Student: The target is the putative catalytic core domain-containing protein of the NTP pyrophosphohydrolase MazG type: MSDCSSDIRARRRSVEVGSVAVFPDAKADKDQARKILEEAAEAFGAWQRYASDVETGEGMGFPRHARVTGSFDDLADELADVVTACMNMACAIGIVDFTARMEECAKRNRTRGRM

The starting nanobody, numbered sequentially along its chain, is: QVQLQESGGGVVGPGGSLRLACAFSGRDVYPIAMAWFRQTPGEERDFVAAIHLPMDKTSYGDFVEGRFTITRDNAKNTVNLQMNFLKPEDTADYYCAALVSVVGGGLEEYWGQGTQVTVSS

Structure prediction before any mutation:
């Protein structure tokens, strides 16, 4: 599977995730559903900080600018948190193999011309 | 294994133009940003221009004063620096740099070997 191309364009077919560890006490309840919203908001905030650091940072992170490196890492971490929150809920409602759901999602997006 | 190769340097008279190119190569890696810096002997590298590839945002050093333009050419896997209205003080070694997202999470910085630009009267 090709993850990212050596082309300087962002040409990619998929992102490899592997198995996502879930919390042993995740429950199918309102709090778990709310966690998904919370993590999405955190990811949005992390993106805003990263974008701001890129725009206001001289050299856009060159030489390695600690602020941009940090906000990049924060964004990556929040994206992982969103995925974890989603999989915690999936597991809590009895879905332990999300592959079929992701395949259907991809099919819908292809039909809509998004892929 | 990331590699950067600069080209396009040379000698030009004042007011002239040059176009530098930086070819990026690396299997299964993805540059987040690419930049040009310049250096004269005994000095630290000066920021010239950068482009953030995912957001398509550019930035320039103050001394550029609108004379240089950084662009990307995805078909040739290069980032280019169009340098117009060159002055003797633009004489320097020009280095391409890339900020790359690597396996294991995080950003790493790679540098080319440089290409000389000489603006002589």

Tutor: Every structure and outcome here is computed, so the verdicts reflect predictions and not measured affinities.

Student: What happens with Tyr30 to Lys, Met55 to Ile and Leu99 to Ser together?

Tutor: The nanobody's Tyr30, in CDR1, touches target Cys4. Met55, in CDR2, lies against target Trp47, Ala51 and Val54, and Leu99, in CDR3, meets target Gly61 and Phe62. This mutant is less likely to bind, by the model, and cannot be placed reliably on the target. Lost hydrophobic contact may be responsible, but no single swap can be blamed.

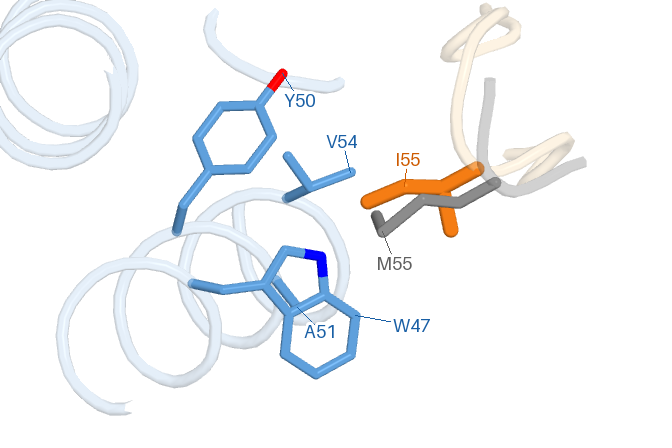
Met55 to Ile near target Trp47, Tyr50, Ala51 and Val54, with the old side chain gray, the new one orange and the target blue. The close-ups each come from a single predicted structure, whose polar contacts are dashed; the discussion ignores those that don't recur across predictions.

Student: How about Ser101 to Pro in CDR3?

Tutor: Ser101 only grazes target Phe72. The swap is predicted to boost binding. Proline rests against the aromatic ring, and the backbone of nanobody Gly106 gains a hydrogen bond to target Asp73. Proline probably supplies a better nonpolar surface while steadying the loop. This mutant becomes the current lead.

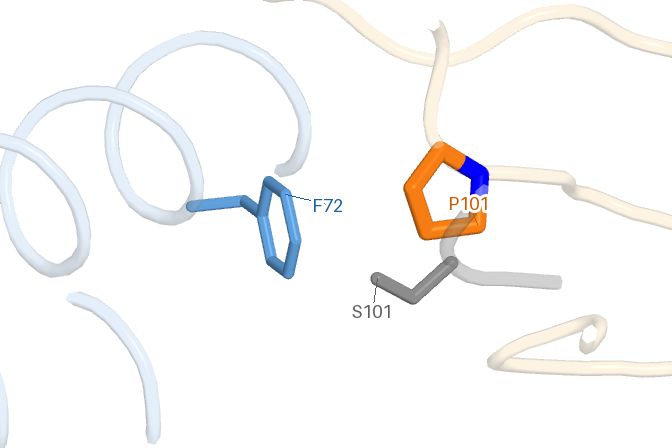
Ser101 to Pro beside target Phe72.

Student: And Met55 to Leu on that background?

Tutor: Met55 covers the helical patch of target Trp47, Ala51 and Val54. Predicted affinity is essentially unchanged. Leucine keeps Ala51 and Val54, though not Trp47, so a similarly sized hydrophobic residue seems to serve about as well. The swap is not kept.

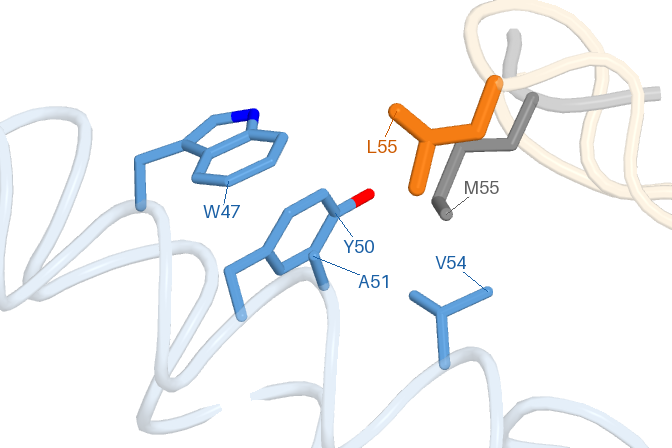
Met55 to Leu near target Trp47, Tyr50, Ala51 and Val54.

Student: What about its neighbor, Pro54 to Ala?

Tutor: Pro54 has no lasting contact with the target. The modelled interaction stays about as strong. Alanine makes no regular contact either, although nanobody Phe47 now touches target Gly61. Apparently this part of CDR2 can do without proline's rigidity. The current lead stands.

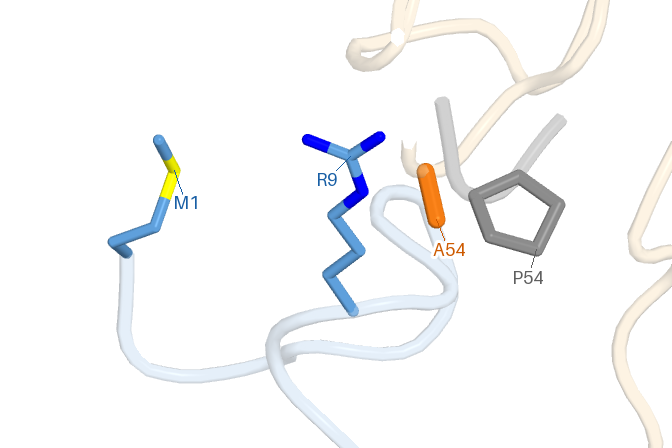
Pro54 to Ala, with target Met1 and Arg9.

Student: What does reversing a charge do, with Glu109 to Arg?

Tutor: Glu109, in CDR3, lies along target Phe62 and Pro63. The model finds the mutant about equally likely to bind. Arginine stays against Phe62 and hydrogen-bonds to its backbone, while nanobody Ala50 picks up target Gly59. A long polar side chain of either charge seems able to follow this loop. Glu109 stays.

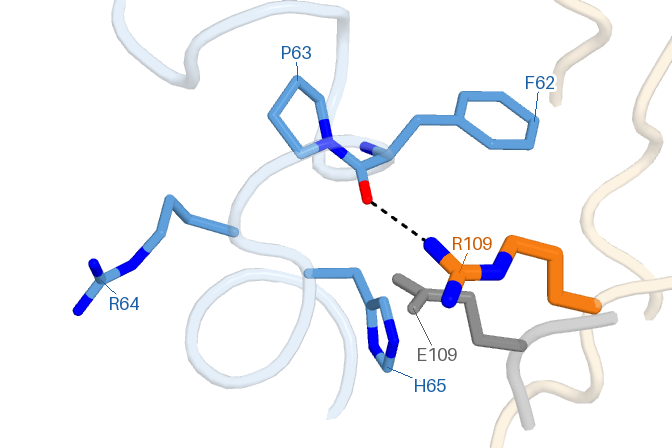
Glu109 to Arg beside target Phe62, Pro63, Arg64 and His65.

Student: Suppose Pro54 to Ala and Met55 to Leu are combined with Gly105 to Arg.

Tutor: Pro54 is out of contact, Met55 sits on its hydrophobic patch, and Gly105, in CDR3, just brushes target Asp73. Predicted affinity increases. Ala54 remains out of contact and Leu55 touches target Ala51 and Val54, while Arg105 lies against Asp73 and forms a salt bridge with target Asp77. The first two swaps were each neutral alone, which points to arginine meeting this acidic patch, though it is not tried alone. All three enter the current lead.

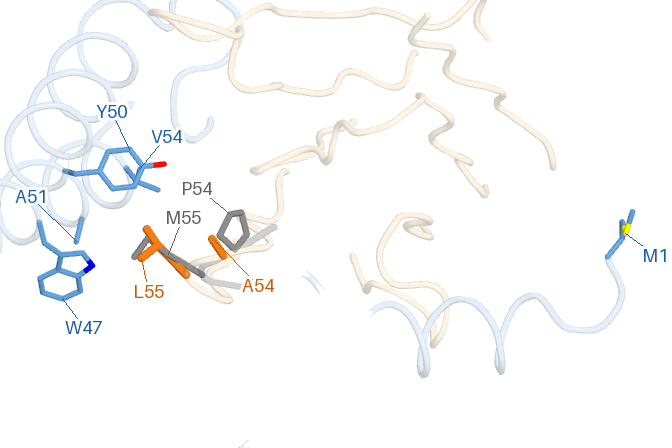
Met55 to Leu and Pro54 to Ala, with target Met1, Trp47, Tyr50, Ala51 and Val54.

Student: What comes of Ala98 to Gly, Leu99 to His and Gly106 to Pro, all in CDR3?

Tutor: Ala98 skims target Phe62, Leu99 contacts target Phe62 and His65, and the Gly106 backbone bonds to target Asp73. There is no clear change in predicted binding. Gly98 still skims Phe62, His99 meets target Gly61 and Phe62, and Pro106 trades the hydrogen bond for contact with target Thr69. Gains and losses may cancel, and none of these swaps is kept.

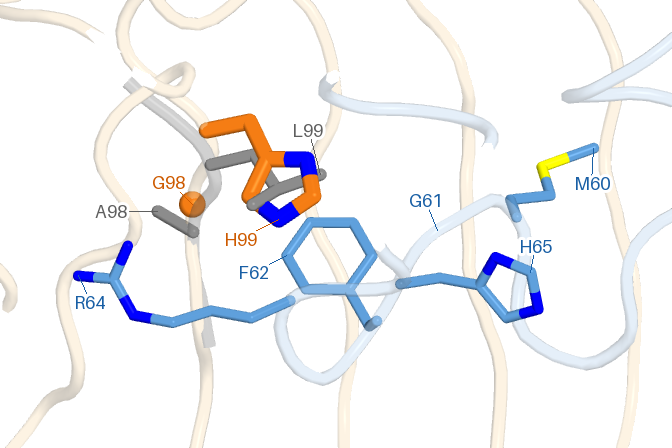
Leu99 to His and Ala98 to Gly near target Met60, Gly61, Phe62, Arg64 and His65.

Student: And Ala98 to Pro by itself?

Tutor: Ala98 has only that faint contact with target Phe62. The swap is predicted to destabilize the complex. Pro98 makes no regular contact, and neighboring Ala97 loses Phe62, although nanobody Phe24 and Tyr30 gain target Ile8 and Arg12, respectively. Proline lacks a backbone NH and may distort the strand leading into CDR3, so Ala98 remains.

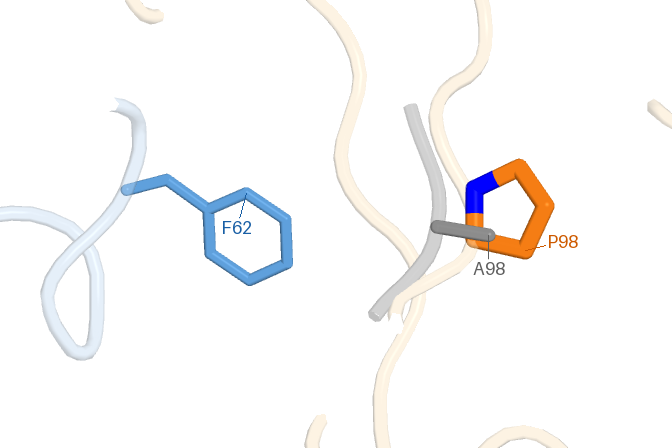
Ala98 to Pro near target Phe62.

Student: What about Arg105 to Glu?

Tutor: Arg105 touches target Asp73 and pairs with target Asp77. The modelled interaction gets much weaker. Glutamate holds neither residue, as one would expect of a negative charge facing two aspartates. That supports the idea that arginine's salt bridge matters, and the current lead keeps it.

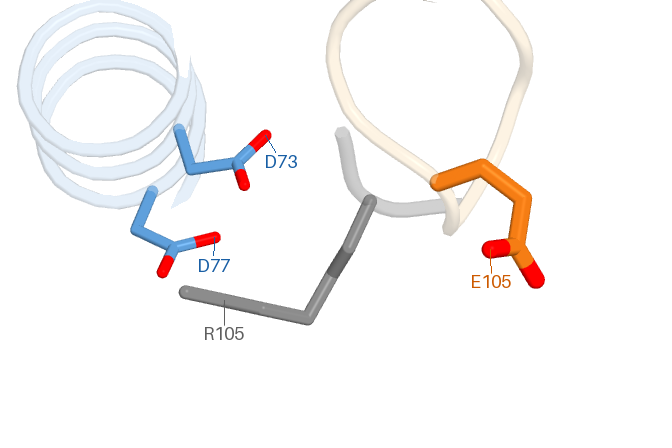
Arg105 to Glu near target Asp73 and Asp77.

Student: How does His52 to Ile fare in CDR2?

Tutor: His52 hydrogen-bonds to target Tyr50 and nestles against that ring, Val54 and Met60. Predicted affinity decreases. Isoleucine retains only Val54, the nanobody shifts, and its Ala50 and Ser59 both lose target Met60. Histidine's flat ring and hydrogen bond probably position CDR2 in a way that a branched hydrocarbon cannot. His52 stays.

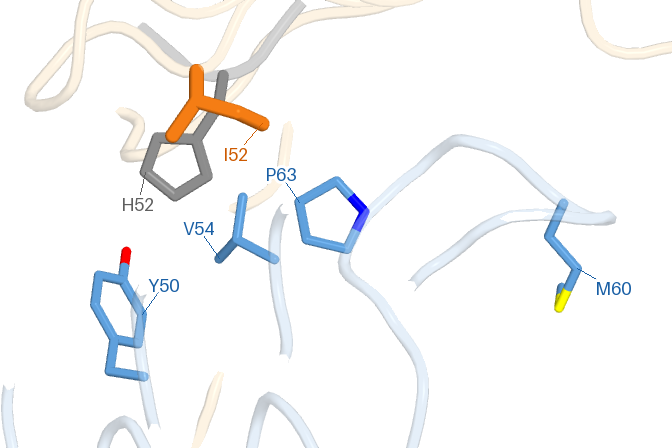
His52 to Ile among target Tyr50, Val54, Met60 and Pro63.

Student: Take Ala35 to Ile, Arg105 to Lys and Glu109 to His together.

Tutor: Ala35, in CDR1, sits against target Phe62. Arg105 engages the two target aspartates, and Glu109 lies along target Phe62, Pro63 and His65. By the model, this mutant is far less likely to bind, and it is dropped. The nanobody moves, Ile35 only brushes target Met60, and Lys105 and His109 make no lasting contacts. Nanobody Ala33 also loses Phe62. Isoleucine might crowd that ring, but with three swaps the cause is uncertain.

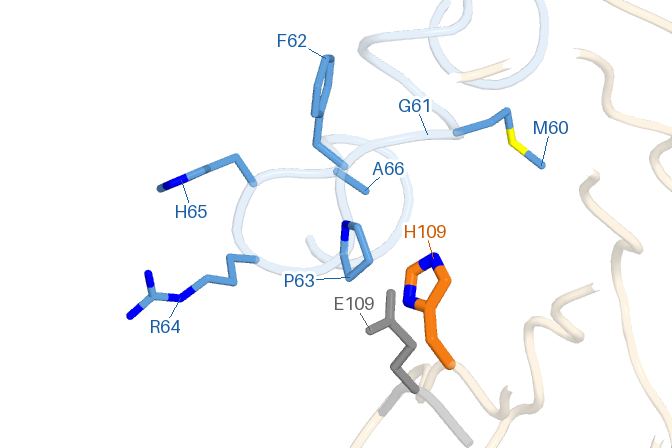
Glu109 to His beside the target stretch from Met60 to Ala66.

Student: What if the swap is Ala98 to Met?

Tutor: Ala98, again, is at the fringe of target Phe62. Predicted binding holds about level. Methionine also just skims the ring, so its added length seems to find nothing useful. That fits proline's trouble here being its backbone rather than its size. The current lead is unchanged.

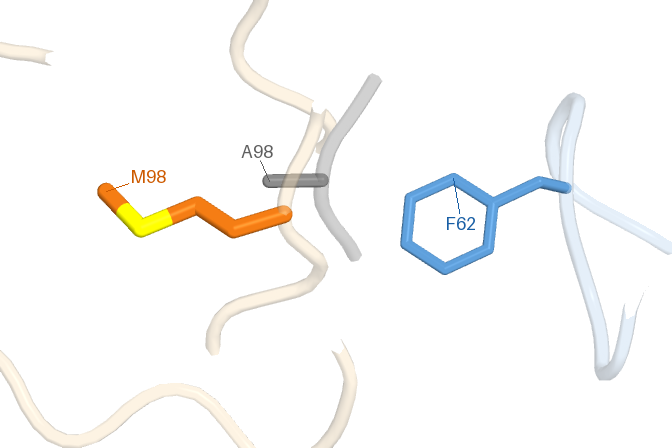
Ala98 to Met near target Phe62.

Student: And Ile51 to Pro in CDR2?

Tutor: Ile51 makes only marginal contact with target Met60. The swap is predicted to diminish binding sharply, and no dependable bound arrangement emerges. So small a contact hardly explains that. More likely, proline disrupts the strand carrying nanobody Ala50 and His52. Ile51 is retained.

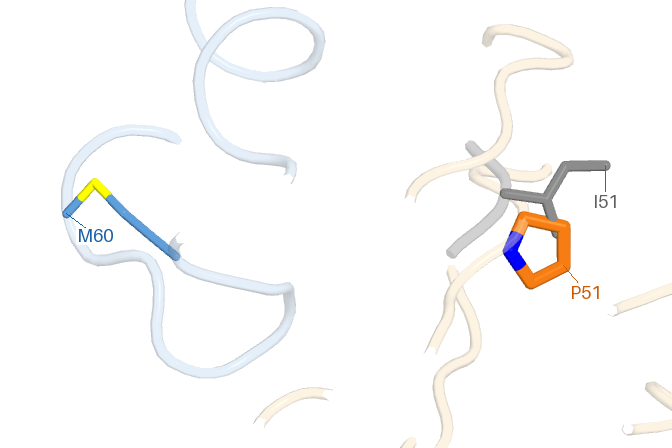
Ile51 to Pro near target Met60.

Student: What does Leu99 to Asn do?

Tutor: Leu99 leans on target Phe62 and His65. The modelled interaction gets stronger. Asparagine keeps Phe62 and adds a hydrogen bond to the backbone of target Gly61. Elsewhere, nanobody Tyr30 gains target Arg12, while His52 loses target Met60. The small amide probably satisfies an exposed backbone group, which leucine's side chain cannot do. Asn99 joins the current lead.

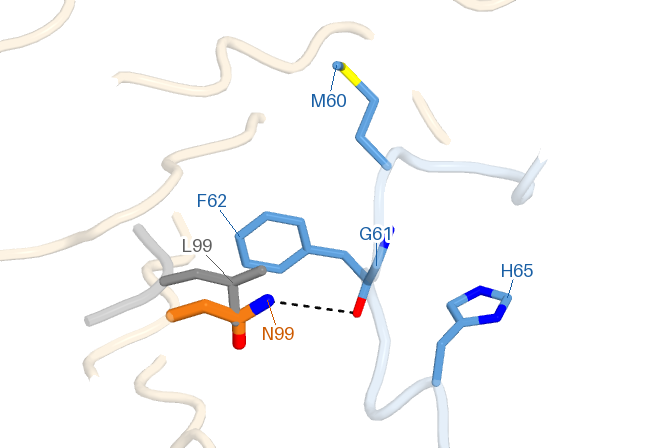
Leu99 to Asn beside target Met60, Gly61, Phe62 and His65.

Student: How about Gly106 to Val?

Tutor: Gly106 bonds to target Asp73 through its backbone. Predicted affinity decreases steeply. Valine touches Asp73 without that bond, and neighboring Arg105 loses its salt bridge to target Asp77. Proline was tolerated here alongside other swaps, so glycine is not the only option. Valine's branched side chain may force a loop shape that displaces the arginine. Gly106 stays.

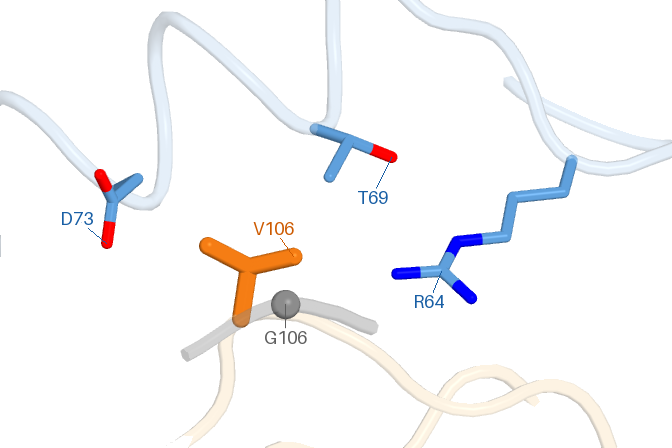
Gly106 to Val near target Arg64, Thr69 and Asp73.

Student: What about Asp56 to Glu, Thr58 to Ile and Glu108 to Lys?

Tutor: Asp56 in CDR2 and Glu108 in CDR3 have no regular partner on the target, and Thr58 in CDR2 grazes target Met60. The mutant is about as likely to bind as the current lead, by the model. Ile58 likewise grazes Met60 and the other two stay clear, so these positions seem peripheral. Nothing is carried forward.

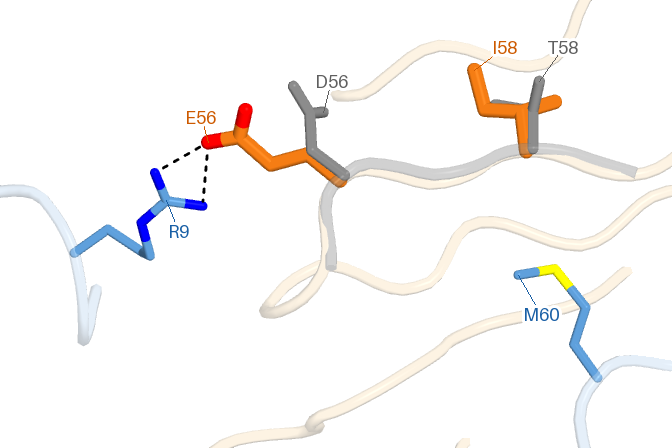
Asp56 to Glu and Thr58 to Ile, with target Arg9 and Met60.

Student: And Ile32 to Glu, Asn99 to Asp and Leu107 to Met?

Tutor: Ile32 in CDR1 and Leu107 in CDR3 both press on target Phe72, while Asn99 touches target Phe62 and bonds to the Gly61 backbone. Together the swaps are predicted to destabilize the complex greatly, and they are discarded. Glu32 keeps Phe72 and hydrogen-bonds to target Tyr50, and Met107 touches target Thr69 and Phe72. Asp99 keeps Phe62 but lacks the Gly61 bond, and nanobody Ala97 loses Phe62. Burying two carboxylates beside aromatic rings could be costly, though the individual effects cannot be separated.

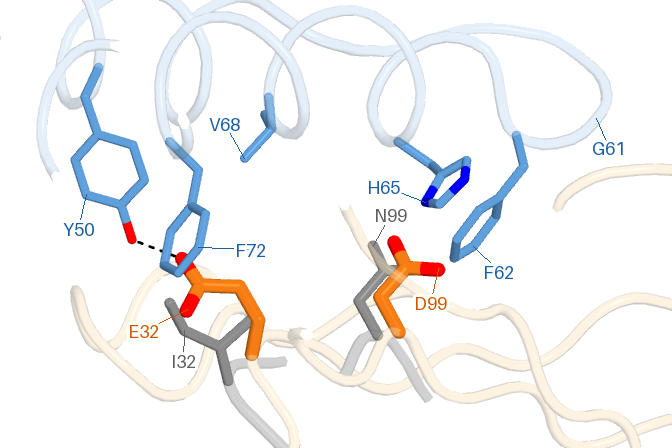
Asn99 to Asp and Ile32 to Glu among target Tyr50, Gly61, Phe62, His65, Val68 and Phe72.

Student: What does Glu108 to Lys do alone?

Tutor: Glu108 stays clear of the target. The modelled interaction is much the same. Lysine finds no partner either, and nanobody Tyr30 loses target Arg12 at no evident cost. Charge seems to matter little at this position, and Glu108 remains.

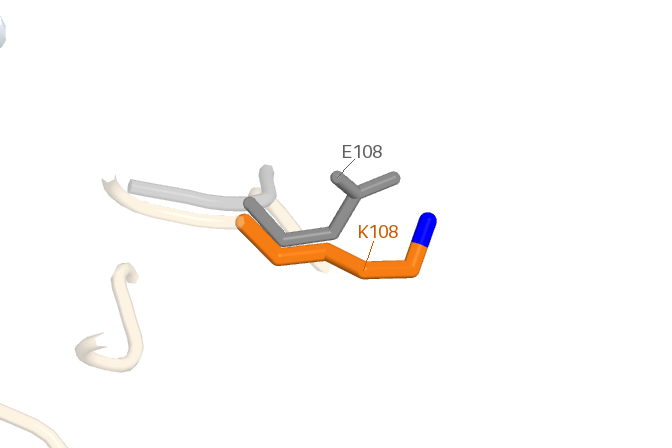
Glu108 to Lys, with no target residue near enough to be drawn.

Student: And Ala33 to Glu in CDR1?

Tutor: Ala33 sits directly against target Phe62. The swap is predicted to diminish binding severely. Glutamate loses the ring and only brushes target Met60, while framework Phe37 loses target Pro63. A larger, charged side chain probably fits poorly in the nonpolar pocket that receives Phe62. Ala33 stays.

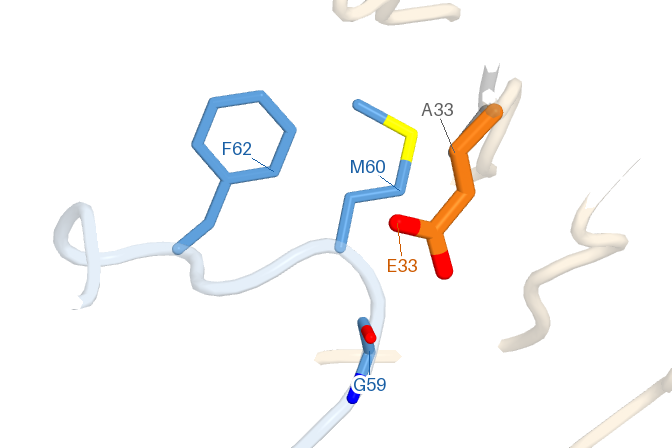
Ala33 to Glu near target Gly59, Met60 and Phe62.

Student: Which design comes out best overall?

Tutor: The one carrying Pro54 to Ala, Met55 to Leu, Leu99 to Asn, Ser101 to Pro and Gly105 to Arg. It is far more likely to bind than the starting nanobody, by the model, although confidence in its predicted interface is only moderate.

Its sequence is: QVQLQESGGGVVGPGGSLRLACAFSGRDVYPIAMAWFRQTPGEERDFVAAIHLALDKTSYGDFVEGRFTITRDNAKNTVNLQMNFLKPEDTADYYCAANVPVVGRGLEEYWGQGTQVTVSS

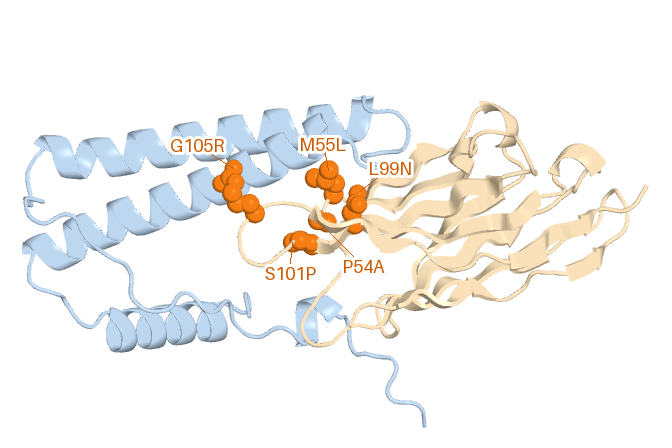
The final complex, with the target pale blue, the nanobody pale orange and the side chains that differ from the start as orange spheres.

Student: So what does this target want from a binder?

Tutor: The predictions favor a snug, largely nonpolar pocket for target Phe62, lined by the nanobody's small Ala33, Ala35 and Ala97 and aromatic Phe37. Beside it, they favor an amide at 99 that bonds to the target's Gly61 backbone, and accept long Glu or Arg at 109.

Target Phe72 is covered by hydrophobic Ile32, Pro101 and Leu107. The target's acidic Asp73 and Asp77 suit Arg105, with Gly106 supplying a backbone hydrogen bond. In CDR2, His52 is favored for bonding to target Tyr50, and either Leu or Met at 55 suits the patch around target Ala51 and Val54.

The predictions disfavor acidic residues at nanobody positions 33 and 105, isoleucine at 52 and valine at 106. Proline depends on its place: it is favored against the target ring at 101, but disfavored at 51 and 98, where it probably disturbs supporting strands. Swaps at the peripheral positions 54, 56, 58 and 108 make little predicted difference.